Substitutions in a minibinder against a helix-turn-helix transcriptional regulator

The target is a helix-turn-helix transcriptional regulator, shown with this sequence: MVNIQQQLGSRLRTFRLIREYSIEELAHKAGLNPAHLGKIERGERNFTIQSLDRIVKALGISYAALFSFEDKIPPVENPTILKTVSYLTEMTAKEQEHIYRTVQMLSSKK

The starting binder is: HDEEEGEETEEERQRKIRELKEIQAEIQEAFMQAMARAAEKGDEEKLRRAFNAFQQLMELLAEELAAAQ

Modelled complex:
């Protein structure tokens, strides 16, 4: 079983690469030493909660995104998508089915 | 002496404790959201991963709070 430092370090690296930040750029934004950040990403150094928070805030992600262990696609911090998901959770099953069918139709009309 | 250094350290400790508690609240809320989403989809593996990550972060946070106090 992969420990938490390795799991979260790998996810942080993924978000950094999606943002196209170098290690030096992210470390600057987070107020961290670049060598220290590199070790955190590789799971070679135990991060503190405060350093984790600085990295998360510098990447502009939420802890909810960090906890979503999607295998195919990293979490996206698109406010429109997030708000849409929030509305869906408050809808009835019939309403959700309607939205799902609409999305399915739009997605297949390439 | 120690008391004077303790006051400067005490102020620093209190600020750190407040910050850690704010982070704790953010992580707890995010975990509740992740659990709700995973439970809705019936994704047992994602539930287990989220719970393991949460537990380990709470343990680390508890250590840092204890060290600050």
């Amino acid at each position: 079983m992969v420990n938490i430092q390795q799991q979260l370090g790998s996810r942080l690296r993924t978000f950094r690469l999606i943002r196209e930040y170098s290690i030096e750029e992210l470390a600057h934004k987070a107020g961290l030493n670049p060598a220290h950040l590199g070790k955190i990403e590789r799971g070679e150094r135990n991060f503190t909660i405060q350093s984790l928070d600085r990295i998360v805030k510098a990447l502009g992600i939420s802890y909810a995104a960090l906890f979503s262990f999607e295998d195919k696609i990293p979490p996206v911090e698109n406010p429109t998508i997030l708000k849409t998901v929030s509305y869906l959770t408050e809808m009835t099953a019939k309403e959700q089915e309607h939205i799902y069918r609409t999305v399915q139709m739009l997605s297949s009309k390439k | 002496h120690d008391e004077e250094e303790g006051e400067e350290t005490e102020e620093e400790r209190q600020r750190k404790i407040r910050e850690l508690k704010e982070i704790q609240a953010e992580i707890q809320e995010a975990f509740m959201q992740a659990m709700a989403r995973a439970a809705e989809k019936g994704d047992e593996e994602k539930l287990r991963r989220a719970f393991n990550a949460f537990q380990q972060l709470m343990e680390l946070l508890a250590e840092e709070l204890a060290a600050a106090q």

All structures and outcomes here are computed predictions, and none was measured in an experiment.

Phe31, in the binder's first helix, only grazes target Phe67. What does F31L do?

Result: It is predicted to stabilize the complex, and the variant becomes the current lead. Leu31 rests against Phe67, and nearby contacts rearrange, with binder Ile27 reaching target Ile49 and binder Leu57 trading Ile49 for Ile4. The smaller side chain probably lets the nonpolar surfaces fit together better.

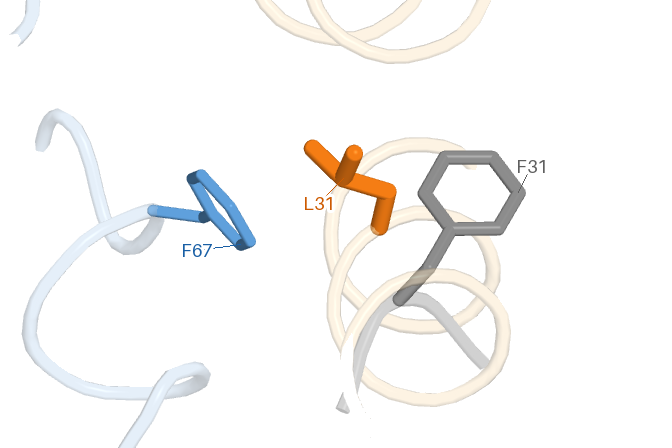
F31L beside target Phe67, with the old side chain gray, the new one orange and target residues blue. Each close-up shows one of several predicted models, with close polar atoms joined by dashes; the description keeps to bonds found in a majority of the models.

Binder Asp43 lies in a loop and has no lasting contact with the target. How does D43N fare?

Result: It is predicted to be tolerated, without gain, so the lead stays. Asn43 is also clear of the target, which likely makes the lost charge unimportant.

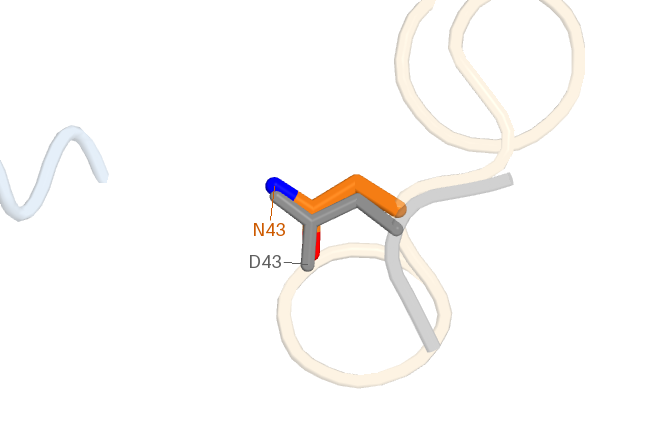
D43N, with no target residue near enough to draw.

Binder Glu19 hydrogen-bonds to target Gln50, Ala50 brushes Phe69, Leu60 lies against Phe47, Thr48 and Ile49, and Glu64 bonds to the Ile49 backbone. What follows from E19W+A50S+L60V+E64R?

Result: The variant is far less likely to bind, by the model, and has no reliable placement on the target. Shortening Leu60 and reversing the charge of Glu64 may undermine the patch around Ile49, but no substitution can be singled out.

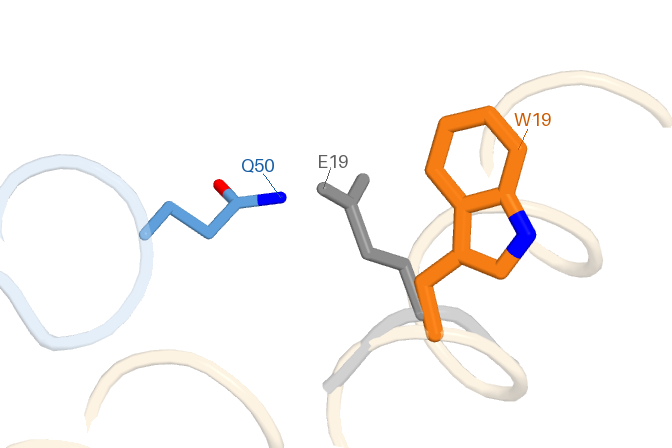
E19W near target Gln50, with the variant overlaid on the earlier design's pose.

Lys41, in the binder's first helix, lightly touches target Glu70. What is the effect of K41V?

Result: Computed binding is essentially unchanged, and the lead is kept. Val41 makes no steady contact, suggesting that the lysine contributed little.

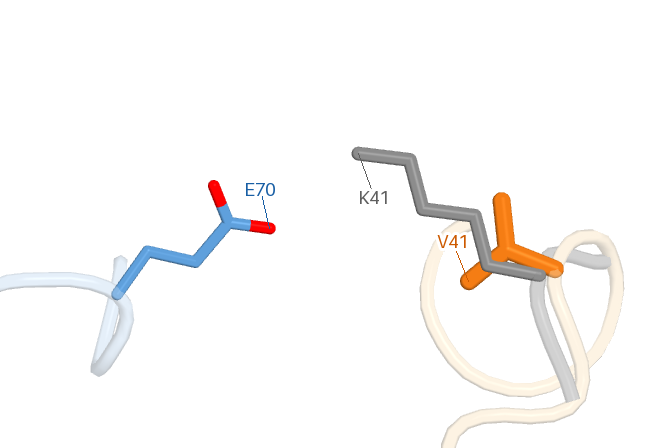
K41V and target Glu70.

Glu64, in the binder's second helix, meets target Thr48 and Ile49 and hydrogen-bonds to the Ile49 backbone. What happens with E64Q?

Result: Computed binding goes down, and the substitution is dropped. Gln64 keeps those contacts and adds a hydrogen bond to target Gln50, while binder Lys16 loses touch with Gln50. Ile49 begins a target helix, where exposed backbone NH groups may prefer a charged carboxylate to a neutral amide.

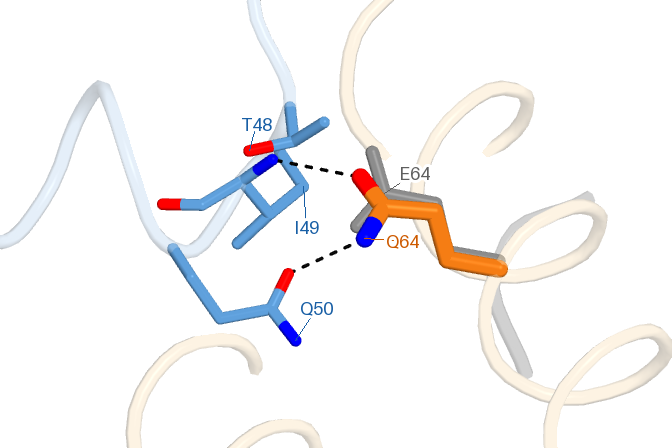
E64Q with target Thr48, Ile49 and Gln50.

Binder Glu10 is away from the interface, Lys41 skims target Glu70, Arg49 leans on Phe69, and Leu61 touches Ile49. How does E10P+K41R+R49L+L61V compare with the current lead?

Result: The combination is predicted to be advantageous and becomes the current lead. Each position keeps its earlier contacts, so these do not explain the gain. Leucine plausibly suits the aromatic ring of Phe69 better than a charged arginine, though its share of the credit is unknown.

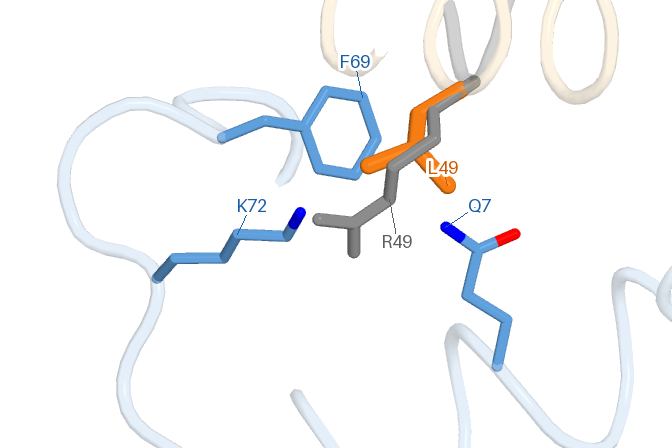
R49L with target Gln7, Phe69 and Lys72.

Binder Glu26 touches target Tyr63 near the similarly charged Asp53, Lys46 forms a salt bridge with Glu70, and Leu57 nestles among Ile4, Leu8, Phe47 and Phe67. What does E26Y+K46R+L57Y do?

Result: It is predicted to be severely damaging and is discarded. The model finds no convincing arrangement of the complex. A large, polar-tipped tyrosine may not fit the nonpolar pocket around Leu57, although the other substitutions could contribute.

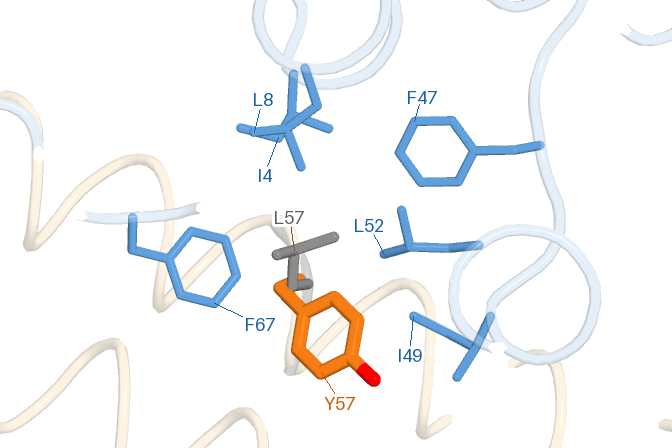
L57Y overlaid on the earlier design's pose, with target Ile4, Leu8, Phe47, Ile49, Leu52 and Phe67.

Binder Lys16 touches target Gln50, Ile23 meets Ile49, Gln50 and Asp53, Lys46 pairs with Glu70, and Gln56 hydrogen-bonds to the backbone of Val2 and Ile4. What comes of K16L+I23F+K46E+Q56F?

Result: Computed binding goes down sharply, so the lead stands. Phe23 reaches target Leu52 and Tyr63, and Phe56 reaches Leu8 and Phe47. However, the backbone hydrogen bonds vanish, Leu16 leaves Gln50, and Glu46 puts a negative charge beside Glu70. These costs may together outweigh the added nonpolar contact.

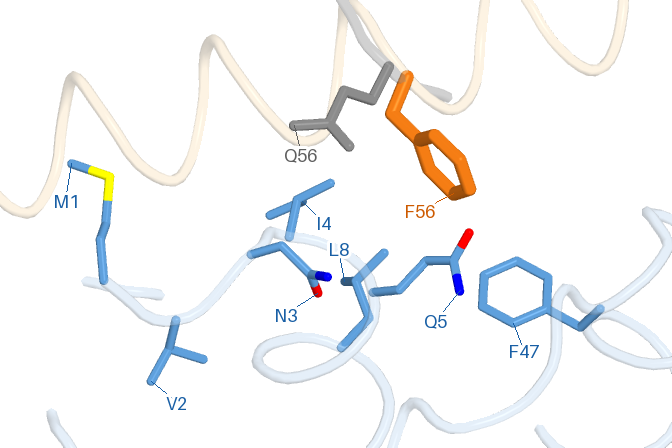
Q56F with target Met1 through Gln5, Leu8 and Phe47.

Binder Ile23 sits against target Ile49, Gln50 and Asp53, Ile27 against Tyr63 and Phe67, and Ala53 just reaches Ile4. How does I23Y+I27V+A53M perform?

Result: By the model, this variant is much less likely to bind, and it is set aside. No trustworthy pose emerges. Enlarging both positions 23 and 53 could crowd the interface, but the cause remains uncertain.

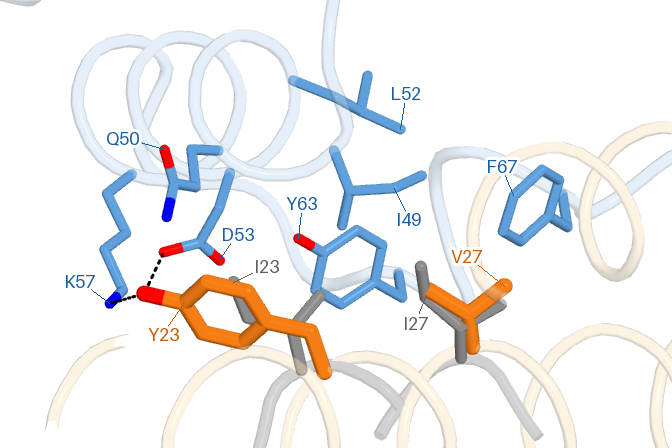
I23Y and I27V with target residues including Ile49, Asp53, Tyr63 and Phe67.

Ala30, in the binder's first helix, contacts target Tyr63 and Phe67. What is the effect of A30G?

Result: It is predicted to destabilize the complex and is not kept. Gly30 only skims Tyr63, Ala64 and Phe67, although binder Gln33 and Ala34 pick up contacts. The lost methyl group probably leaves a gap against the rings, and glycine also tends to weaken helices.

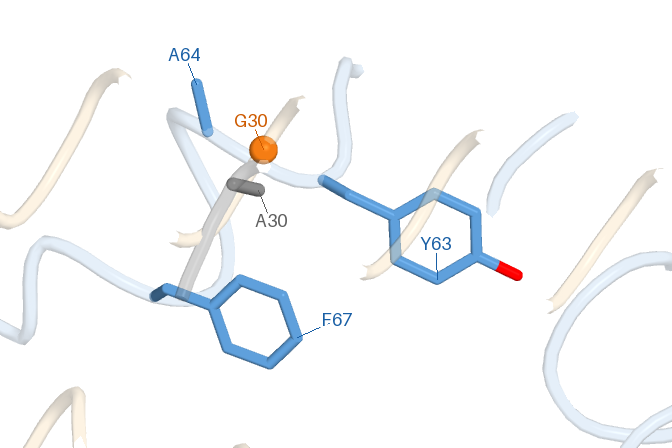
A30G with target Tyr63, Ala64 and Phe67.

Gln33, in the same binder helix, has no persistent target contact in the current lead. What does Q33E change?

Result: The predicted effect is neutral, and the lead remains. Glu33 also stays off the target. The salt bridge from binder Lys46 to target Glu70 disappears, hinting that this pair is dispensable.

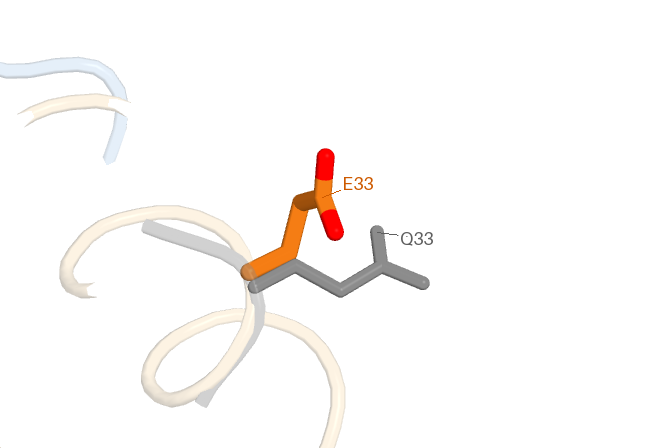
Q33E, with no target residue within drawing range.

Binder Ile27 lies on target Tyr63 and Phe67, Ala50 grazes Phe69, and Val61 touches Ile49. What happens with I27V+A50L+V61F?

Result: The variant is less likely to bind, by the model, and is passed over. Val27 and Phe61 keep the same partners, while Leu50 settles on Phe69 and binder Leu49 loses it. Leu50 may simply displace its neighbor, and the size changes at 27 and 61 could also worsen the fit.

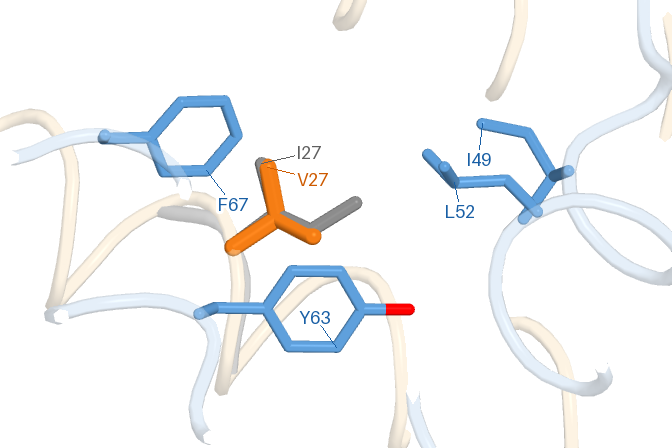
I27V with target Ile49, Leu52, Tyr63 and Phe67.

Binder Ile27 and Ala30 both meet target Tyr63 and Phe67, Leu31 touches Phe67, and Asn52 touches Met1. How does I27R+A30L+L31N+N52Y fare?

Result: It is predicted to destabilize the complex greatly, leaving the lead in place. The binder cannot be placed with confidence. Charge, bulk and polarity arrive together at the target's aromatic patch, probably spoiling its close nonpolar fit.

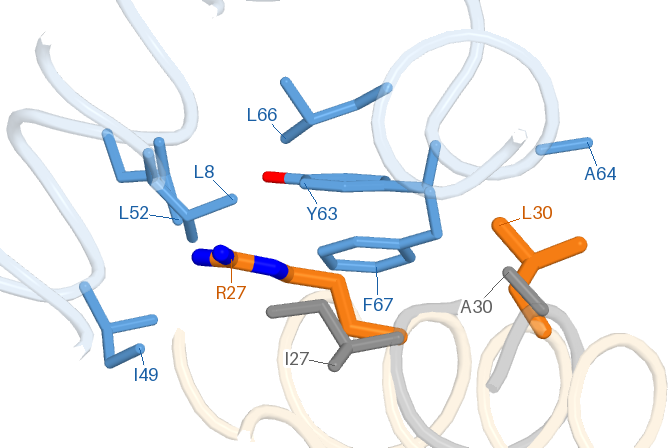
I27R and A30L overlaid on the earlier design's pose, with target residues including Ile49, Tyr63 and Phe67.

Binder Lys16 and Ile23 both touch target Gln50, Ile23 also meets Ile49 and Asp53, and Lys46 is paired with Glu70. What follows from K16Q+I23H+K46Y?

Result: Computed binding falls steeply, and the variant is dropped. Its position on the target is unresolved. Histidine may be a poor partner for Ile49, and every ring tried at position 23 belongs to a variant that fares badly, though always alongside other substitutions.

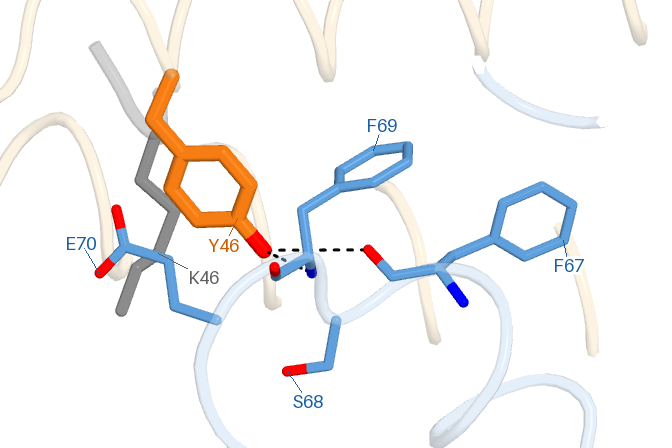
K46Y with target Phe67, Ser68, Phe69 and Glu70.

Binder Glu7 is in a loop away from the target, Lys16 contacts Gln50, and Lys46 makes its salt bridge with Glu70. What does E7G+K16E+K46L do?

Result: Computed binding goes up, making this variant the current lead. Glu16 still touches Gln50, Leu46 lies against Phe69 and Glu70, and binder Arg37 takes over the salt bridge. Extra nonpolar cover for Phe69 is a plausible reason, but no variant isolates it.

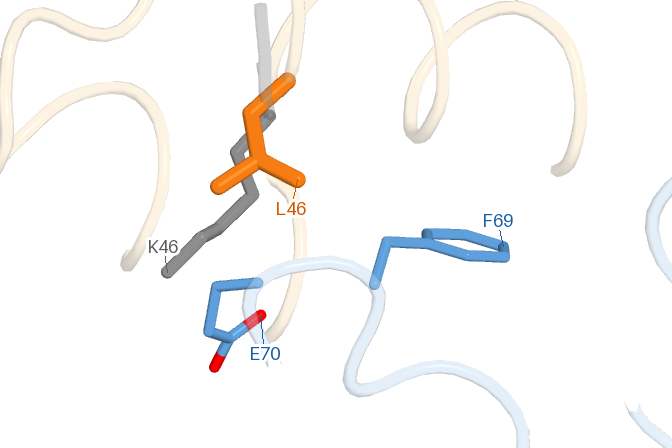
K46L with target Phe69 and Glu70.

Binder Glu16 touches target Gln50, Leu31 rests on Phe67, Gln55 has no regular partner, and Leu60 covers Phe47, Thr48 and Ile49. What is the effect of E16Q+L31K+Q55R+L60S?

Result: The combination is predicted to be highly damaging and is not adopted. No dependable complex is modelled. Exchanging both leucines for charged or polar residues likely strips cover from separate nonpolar patches.

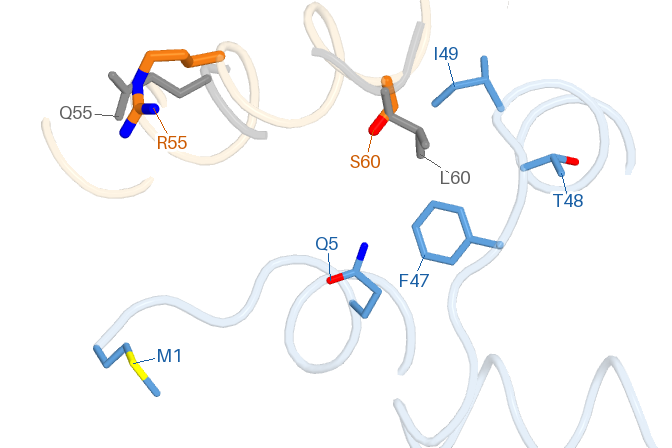
L60S and Q55R with target Met1, Gln5, Phe47, Thr48 and Ile49.

The best design carries E7G+E10P+K16E+F31L+K41R+K46L+R49L+L61V. It has a confidently modelled interface and is predicted to be far more likely to bind than the starting binder.

Its sequence is: HDEEEGGETPEERQREIRELKEIQAEIQEALMQAMARAAERGDEELLRLAFNAFQQLMELVAEELAAAQ

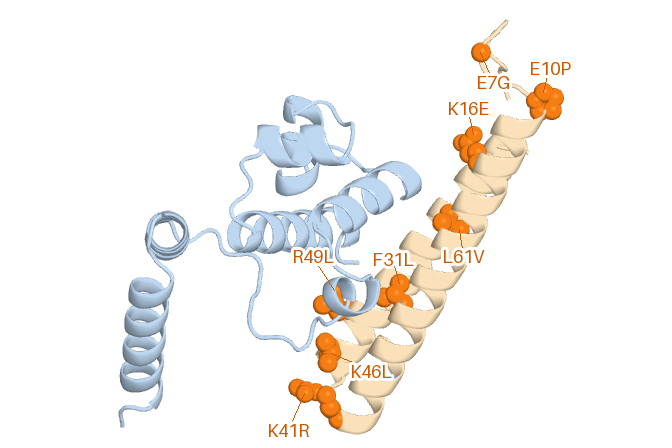
The whole final complex, with the target pale blue, the binder pale orange and side chains that differ from the start as orange spheres.

For this target, the predictions favor two helices presenting modestly sized aliphatic side chains. Binder Ile27, Ala30 and Leu31 cover target Phe67, with the first two also meeting Tyr63. Leu57 fits among target Leu8, Phe47 and Phe67, while Leu20, Ile23, Leu60 and Val61 surround target Ile49. Leucines at binder positions 46 and 49 appear to suit target Phe69, although each arrived with other substitutions.

The favored polar contacts reach the target's backbone: binder Glu64 to Ile49, where glutamine does less well, and binder Gln56 to Val2 and Ile4. Target Glu70 pairs with binder Arg37 and does not seem to need a lysine at 46. Binder positions 33, 41 and 43 tolerate the single substitutions tried.

The predictions argue against glycine at binder position 30 and against removing the charge at 64. More tentatively, since the evidence comes from combined substitutions, they disfavor rings at 23, 56 and 57, charged or polar residues at 27 and 31, a smaller side chain at 60, and a negative charge at 46 beside target Glu70.